Target, a bacterial protein of the polyketide cyclase / dehydrase and lipid transport family: MSTIRLHRTTTLTREQYIAGLIDFGPGRSKLFGNSADEYLKVHHSGPSHADVTEGSTGIWERLHYDWSDPNHVVLTTTDSNVWGGASGHTYTFTRRPDGTTDIDVAVVRDGKNFKGRLLGFVLGTIGRRVLESAFEKSVKAIEARNSSSVKRVQSGDQASLAPRGPALAVAPRNRERRAP

Starting design, a 93-residue minibinder: SEEIERAIAEFEEMVAEVDPADMTEEERDLVDIISLILARFRDNPDNPELSTEEERLALFRAAAERGEYFSDEEIARGAFRLFFGNLLFSALR

Co-folded model of the target and the binder:
Amino acid sequence: MSTIRLHRTTTLTREQYIAGLIDFGPGRSKLFGNSADEYLKVHHSGPSHADVTEGSTGIWERLHYDWSDPNHVVLTTTDSNVWGGASGHTYTFTRRPDGTTDIDVAVVRDGKNFKGRLLGFVLGTIGRRVLESAFEKSVKAIEARNSSSVKRVQSGDQASLAPRGPALAVAPRNRERRAP
Amino acid sequence: SEEIERAIAEFEEMVAEVDPADMTEEERDLVDIISLILARFRDNPDNPELSTEEERLALFRAAAERGEYFSDEEIARGAFRLFFGNLLFSALR
Repeated sequence: MSTIRLHRTTTLTREQYIAGLIDFGPGRSKLFGNSADEYLKVHHSGPSHADVTEGSTGIWERLHYDWSDPNHVVLTTTDSNVWGGASGHTYTFTRRPDGTTDIDVAVVRDGKNFKGRLLGFVLGTIGRRVLESAFEKSVKAIEARNSSSVKRVQSGDQASLAPRGPALAVAPRNRERRAP
Repeated sequence: SEEIERAIAEFEEMVAEVDPADMTEEERDLVDIISLILARFRDNPDNPELSTEEERLALFRAAAERGEYFSDEEIARGAFRLFFGNLLFSALR
């Protein structure tokens, strides 16, 4: 089992980061490289939760997303080909006095089989930089998305926090998501 | 170093818990790849780039892109690409 803690300060608001995190529509892989289109399935989505399968390169997991407390967004791994136990991610958002946002992430990877234990060992020995790089890329991608849309007309109301869910769950073509 | 020897011992102990006959082909390939990585860290005592997490990540990044650190034979083994893909993109969301 490996627990890795990440931190980054961003110009994004909490709402802007969460909007990226819960955007299960087209282009998600540009924000999160481990959410490839061929793995992505939305089983449920609602105003404060979602149940989604995601993956890339032979590793997949089903995640329960809970953003009912927008200061503490919880992603729980409920099924996976390699991860089990307490695996998941927890996001904590703190607004700084200068208007920037501190994002703190706890990543738990608990291998449920030998492949998962091997990957967990590698993450535990060298994994911080790998996860820091991925986190940095995601934050920067979301920043770029919001910077290019900063001129969008606002009526004086705050930005919407409503999730961009898929219009409907597509009936999955069940493909084997096990090792290639 | 003392850190790399501890990592090697931990790895060997973990592998010893599993009967080789019970490993999948992919799992055997991963064991081989991790063993090669650890051996290169041990065998390069004068390379300060291999002593920190940042230096080890730079090695994996170079290997994933061009096989700069690993032989062509190691790169041509399909599991090597799977290992780096899994590692580099097993990121958080």

The site has two parts. Binder helices 1 and 2 lie against a helical stretch of the target, where hydrophobic Phe114, Leu118, Phe121 and Val122 sit beside positively charged Lys115 and Arg117. Binder helix 4 and the tail after it reach a more mixed region of loops and strands, where the binder's last residue, Arg93, forms salt bridges with target Glu54 and Glu61.

All structures and binding outcomes here are computed predictions, not measurements. Each trial mutates the best binder so far, which I call the reference, and is compared with it.

Trial 1. When you put p.Gly85Arg and p.Leu92Asn into the binder, predicted affinity rises. In the tail, Leu92 packs against target His89 and Phe135. Asn92 keeps His89, reaches Val107, and hydrogen bonds to Tyr91 and, through its backbone, to Asn34. Binder position 85, in helix 4, only grazes the target before and after. The new polar contacts are a plausible explanation, but neither mutation is tested alone. Both enter the reference.

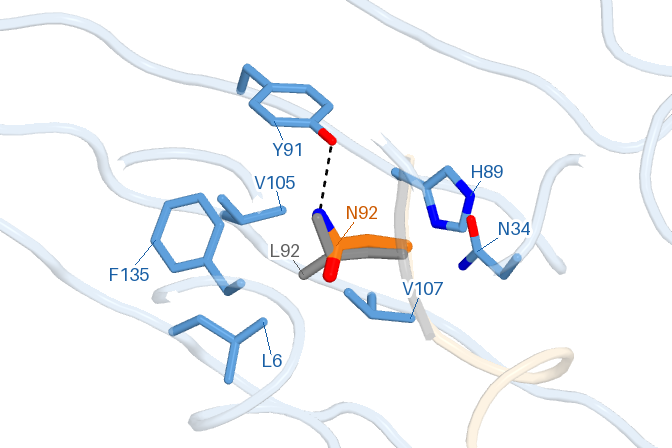
Close-up of p.Leu92Asn, with the old side chain gray, the new one orange, and target residues including Asn34, His89 and Tyr91 blue. Dashes in these pictures mark polar contacts in a single prediction; the description keeps to bonds found in a majority of the models.

Trial 2. As a result of p.Leu88Glu, predicted affinity holds. This helix 4 position is at the edge of the interface: leucine brushes target Asn34 and Ala134, and glutamate brushes Asn34 and Val130. There seems to be little packing to lose, and the reference stays.

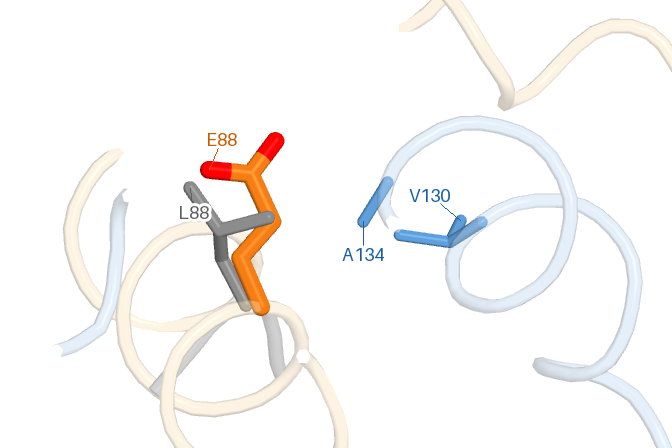
Binder p.Leu88Glu with target Val130 and Ala134.

Trial 3. Following p.Glu27Trp, the modelled complex is far less stable. Glu27, in helix 2, rests against target Phe114 and Lys115 and hydrogen bonds to the Lys115 backbone. The mutant cannot be placed reliably on the target, so blaming the bulky ring or the lost charge is only a guess. The mutation is dropped.

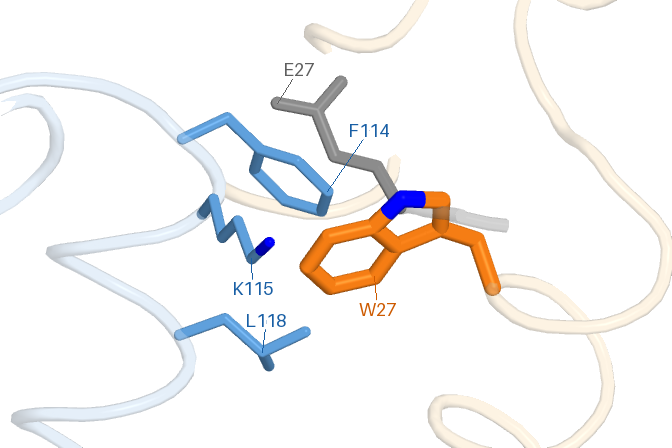
Binder p.Glu27Trp with target Phe114, Lys115 and Leu118.

Trial 4. For this binder, p.Met14Tyr is predicted to hinder binding severely. From helix 1, Met14 lies across target Arg117, Leu118 and Phe121. Tyrosine keeps Leu118, reaches Phe114 and hydrogen bonds to Arg117, but leaves Phe121, as does binder Leu38. A rigid ring probably fits this surface less well than flexible methionine, even with a new hydrogen bond. Met14 stays.

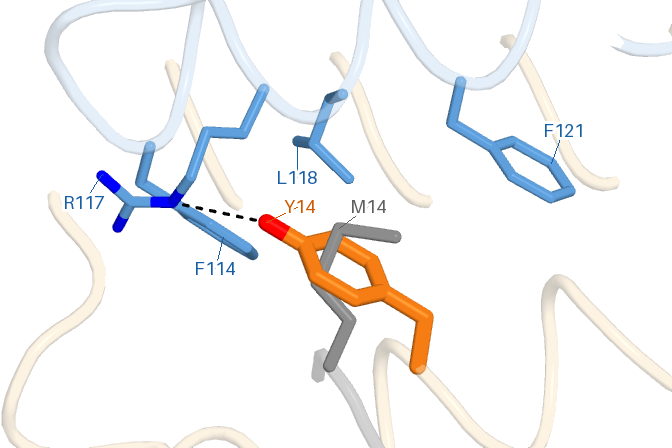
Binder p.Met14Tyr with target Phe114, Arg117, Leu118 and Phe121.

Trial 5. When you put p.Glu26His into helix 2, computed affinity falls sharply. Histidine still touches target Lys115, but the glutamate's salt bridge is gone and the binder shifts position. Histidine is mostly uncharged at neutral pH, so the result suggests that the charge pair helps seat this helix. The reference keeps Glu26.

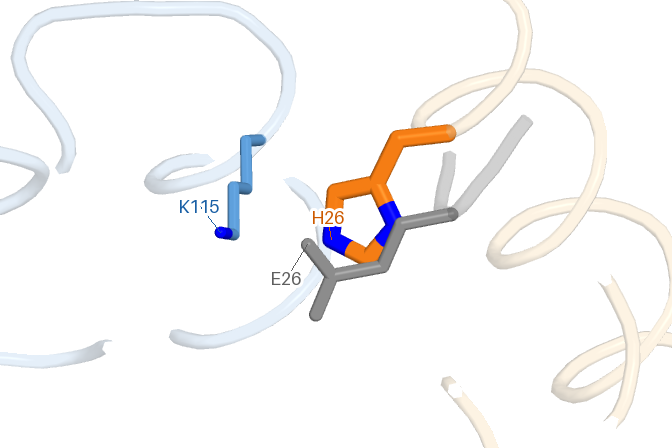
Binder p.Glu26His with target Lys115.

Trial 6. As a result of p.Asn86Gln and p.Leu88Glu, both in helix 4, expected affinity is about unchanged. Gln86 keeps target Ile59, loses Leu119 and hydrogen bonds to the Thr57 backbone. Glu88 now meets target Val130 and forms a salt bridge with Lys137. Losses elsewhere, including binder Phe89 leaving target Gly55 and Ile59, may offset these gains. Neither mutation is kept.

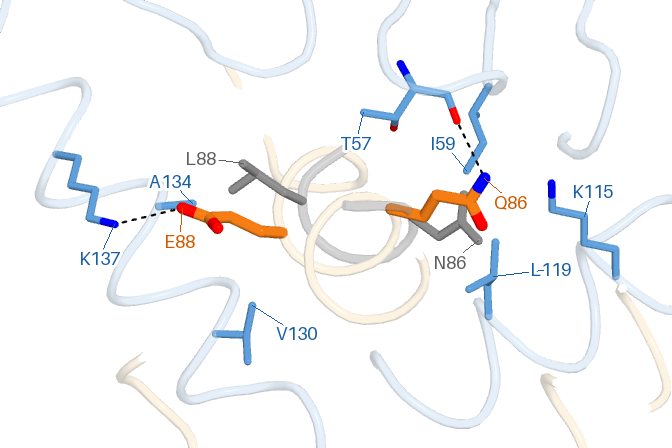
Binder p.Asn86Gln and p.Leu88Glu with target Thr57, Ile59, Val130 and Lys137.

Trial 7. Following p.Val31Ser and p.Leu50Gln, the complex is predicted to be less stable. Val31, in helix 2, sits against target Phe114 and Leu118, which the small, polar serine hardly reaches. Binder loop position 50 loses its faint contact with target Arg129. Lost hydrophobic packing at 31 seems the likelier cause, though the pair cannot be separated. Both are dropped.

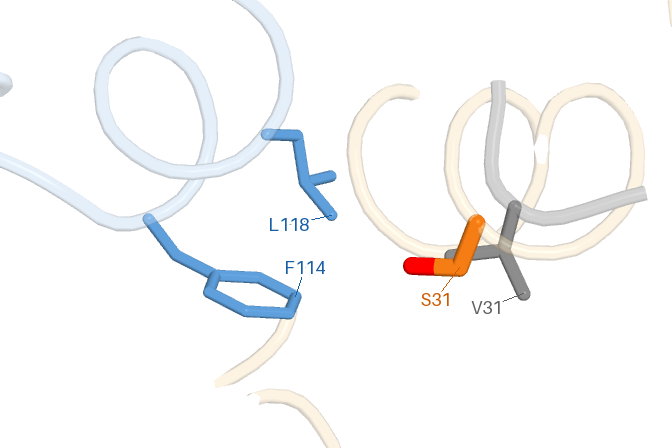
Binder p.Val31Ser with target Phe114 and Leu118.

Trial 8. For this binder, p.Ser90Glu hinders predicted binding. Ser90, at the end of helix 4, tucks against target Trp83, and its backbone hydrogen bonds to Arg109. Glutamate instead contacts target Ser56 and Ile59 and comes close to Glu61, and the binder moves. Extra size and an unwelcome negative charge could both contribute. Ser90 stays.

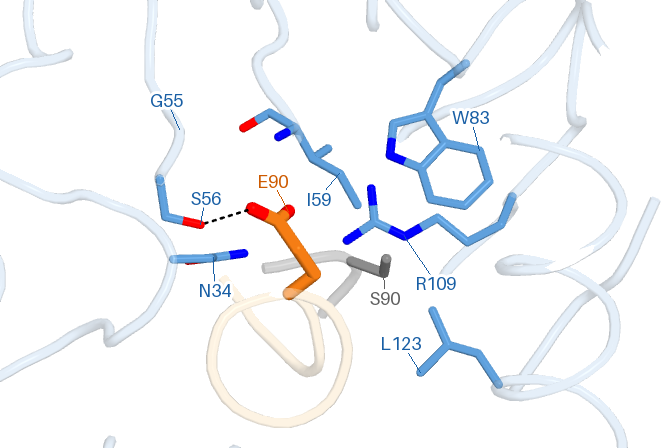
Binder p.Ser90Glu with target Ser56, Ile59, Trp83 and Arg109.

Trial 9. When you put p.Leu88Ile into the binder, modelled affinity holds. Isoleucine skims target Gly33 and Asn34, much as leucine skims Asn34 and Ala134. Side-chain branching apparently matters little at this edge, and the reference is unchanged.

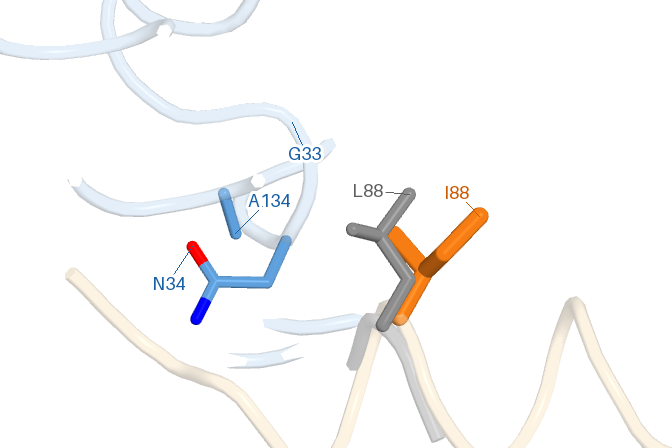
Binder p.Leu88Ile with target Gly33, Asn34 and Ala134.

Trial 10. As a result of p.Glu49Asp, predicted affinity increases. This binder loop residue keeps its charge but shortens, and its contact with target Arg129 becomes lighter. Elsewhere, binder Ile34 picks up target Phe121, but that also happens in trials with no gain, so the contacts do not explain the result. Asp49 joins the reference.

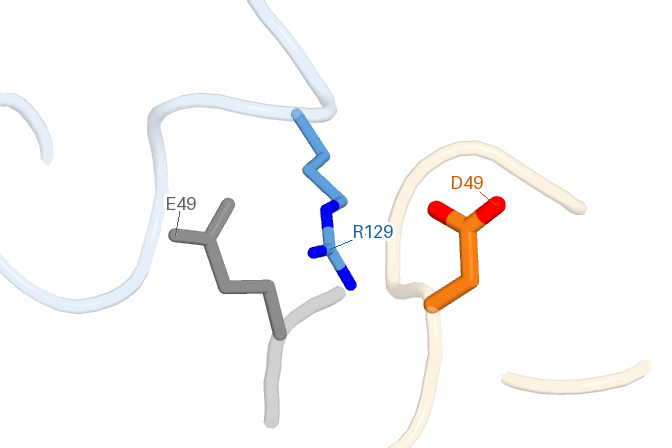
Binder p.Glu49Asp with target Arg129, the old binder overlaid on the new pose.

Trial 11. Following p.Leu87Ile, the computed complex is less stable. Both side chains reach from helix 4 to target Val122, Leu123 and Val130. The difference is nearby, where binder Phe89, Ser90 and Ala91 lose contacts with target Ala36, Trp83 and Arg109, respectively. Branching closer to the backbone may nudge the end of the helix. Leu87 stays.

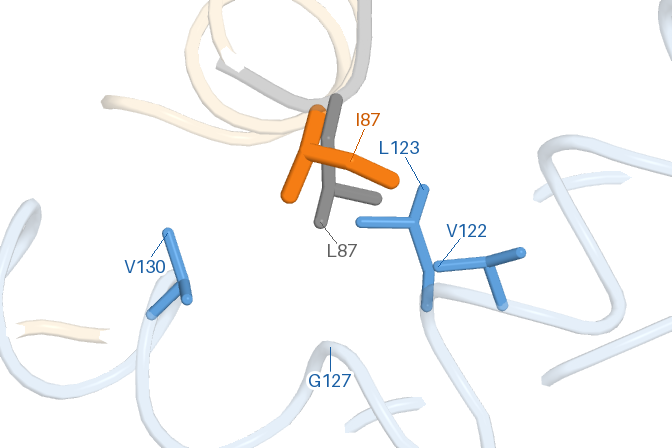
Binder p.Leu87Ile with target Val122, Leu123 and Val130.

Trial 12. For this binder, p.Val31Ile with p.Ser51Pro is expected to hinder binding greatly. Ile31 retains target Phe114 and Leu118, while Pro51, in the loop, gives up serine's light contacts with target Arg129, Val130 and Ser133. Binder Ala7, Phe83 and Asn86 also lose packing. Extra bulk at 31 or a constrained loop at 51 could be responsible, and neither mutation is kept.

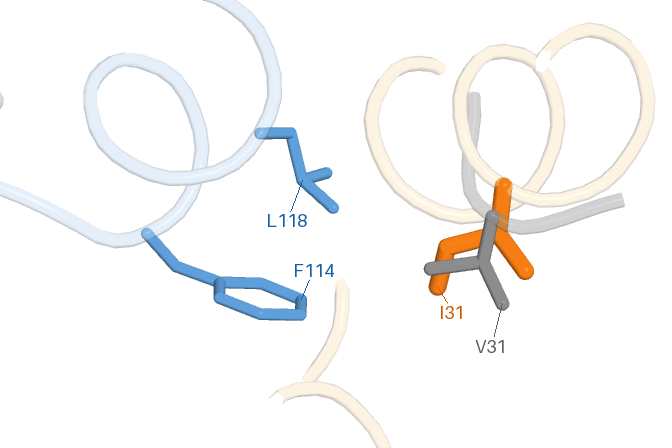
Binder p.Val31Ile with target Phe114 and Leu118.

Trial 13. When you put p.Glu27Lys into the binder, predicted affinity falls steeply. Lysine keeps target Phe114 but loses both the packing and the hydrogen bond with Lys115, and binder Glu26 stops packing there too. Repulsion from target Lys115 is plausible. Like tryptophan, lysine also removes an acid and adds length, either of which could explain both results. Glu27 stays.

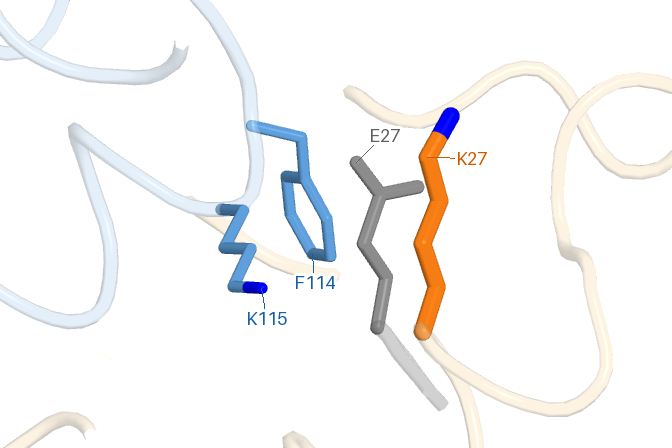
Binder p.Glu27Lys with target Phe114 and Lys115.

Trial 14. As a result of p.Glu10Asp, computed affinity stays level. Glu10, in helix 1, leans on target Phe121, which the shorter aspartate scarcely reaches. That contact appears dispensable, but with no gain the reference stands.

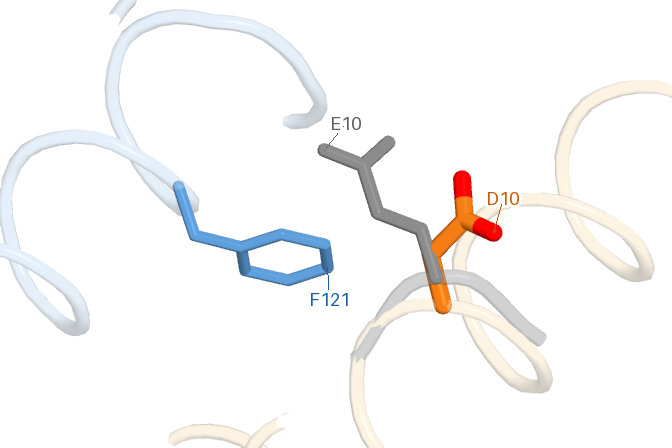
Binder p.Glu10Asp with target Phe121.

Trial 15. Following p.Ser90Asp, the modelled complex is less stable. Serine's contacts with target Trp83, Leu123 and Arg109 give way to packing on Gly33 and Asn34 and a backbone hydrogen bond with Asn34. Both acids tried here leave serine's niche, suggesting that it suits a small, neutral residue. The mutation is dropped.

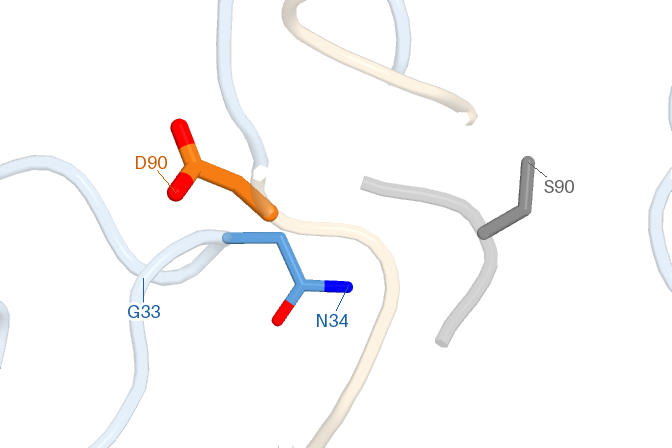
Binder p.Ser90Asp with target Gly33 and Asn34, the old binder overlaid on the new pose.

Trial 16. For the current binder, p.Leu88Glu helps predicted binding. Leu88 here rests on target Gly33, whereas glutamate only brushes Asn34 and Val130. Elsewhere, binder Leu30 gains target Lys115 and binder Asn86 loses target Leu119. None of this clearly explains the gain. The same mutation is neutral in trial 2, without Asp49, so its effect may depend on the background. Glu88 joins the reference.

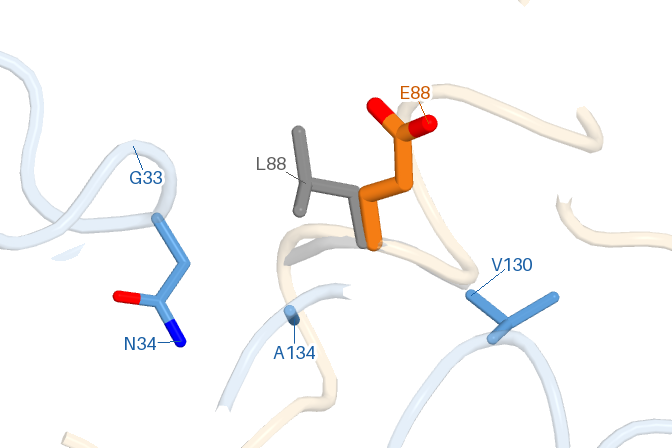
Binder p.Leu88Glu with target Gly33, Asn34, Val130 and Ala134.

Trial 17. When you put p.Phe89Ser into helix 4, expected affinity holds. Phe89 spreads over target loop residues Asn34, Ala36, Gly55, Ser56 and Ile59. Serine keeps Ile59 and hydrogen bonds to Ser56 and, through its backbone, to Asn34. These polar contacts may make up for the lost ring. The reference keeps Phe89.

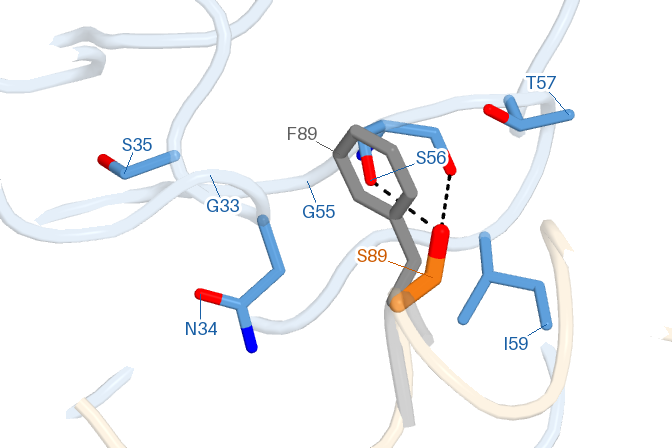
Binder p.Phe89Ser with target Asn34, Gly55, Ser56 and Ile59.

Trial 18. As a result of p.Asn92Arg, predicted affinity is about the same. Arginine trades target His89, Tyr91 and Val107 for packing against Phe32 and Asn34, while its backbone still hydrogen bonds to Asn34. The bond to target Tyr91 therefore looks replaceable. The mutation is not carried forward.

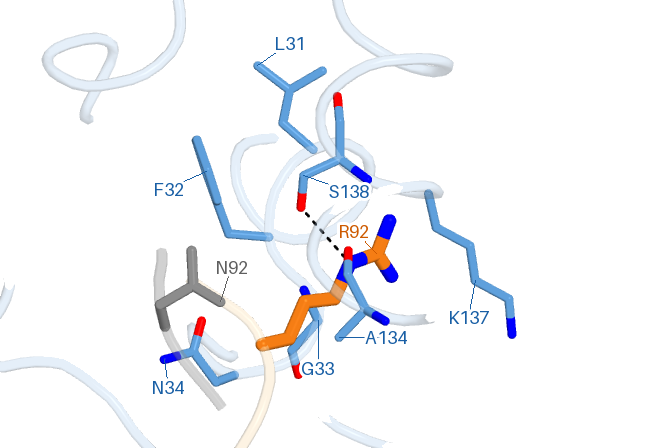
Binder p.Asn92Arg with target Phe32, Gly33 and Asn34, the old binder overlaid on the new pose.

The best design is the reference from trial 16, carrying p.Glu49Asp, p.Gly85Arg, p.Leu88Glu and p.Leu92Asn. It is predicted to bind far better than the start, and its interface is modelled with confidence.

Final design: SEEIERAIAEFEEMVAEVDPADMTEEERDLVDIISLILARFRDNPDNPDLSTEEERLALFRAAAERGEYFSDEEIARGAFRLFFRNLEFSANR

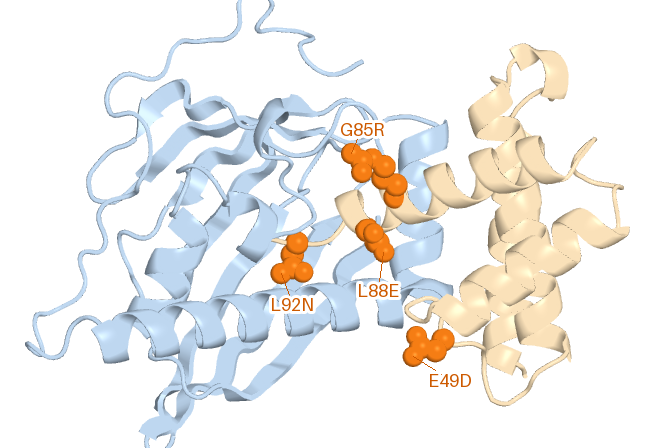
The whole final complex, with the target pale blue, the binder pale orange and the side chains that differ from the start as orange spheres.

Against this target, the predictions favor a closely fitted hydrophobic face. Binder Phe11, Met14, Val31 and Ile34 cover target Phe114, Leu118 and Phe121, while binder Leu87 meets target Val122, Leu123 and Val130. Shape seems to count, since both tyrosine at 14 and isoleucine at 87 are disfavored. Valine is the safer choice at 31, although its replacements are only tested alongside other mutations.

Around that face, the predictions favor acids near the target's basic residues. Keep binder Glu26 and Glu27 near target Lys115, because every replacement tried carries a large predicted cost. Aspartate is preferred to glutamate at binder position 49, and in the final model it forms a salt bridge with target Arg129.

At the binder's C-terminal end, they favor serine over either acid at 90, and accept polar asparagine or arginine at 92. Binder Arg93 keeps its salt bridges with target Glu54 and Glu61, though no trial tests it. Binder positions 10, 88 and 89 tolerate the changes tried and look like the best places to vary, with glutamate at 88 favored in the final background.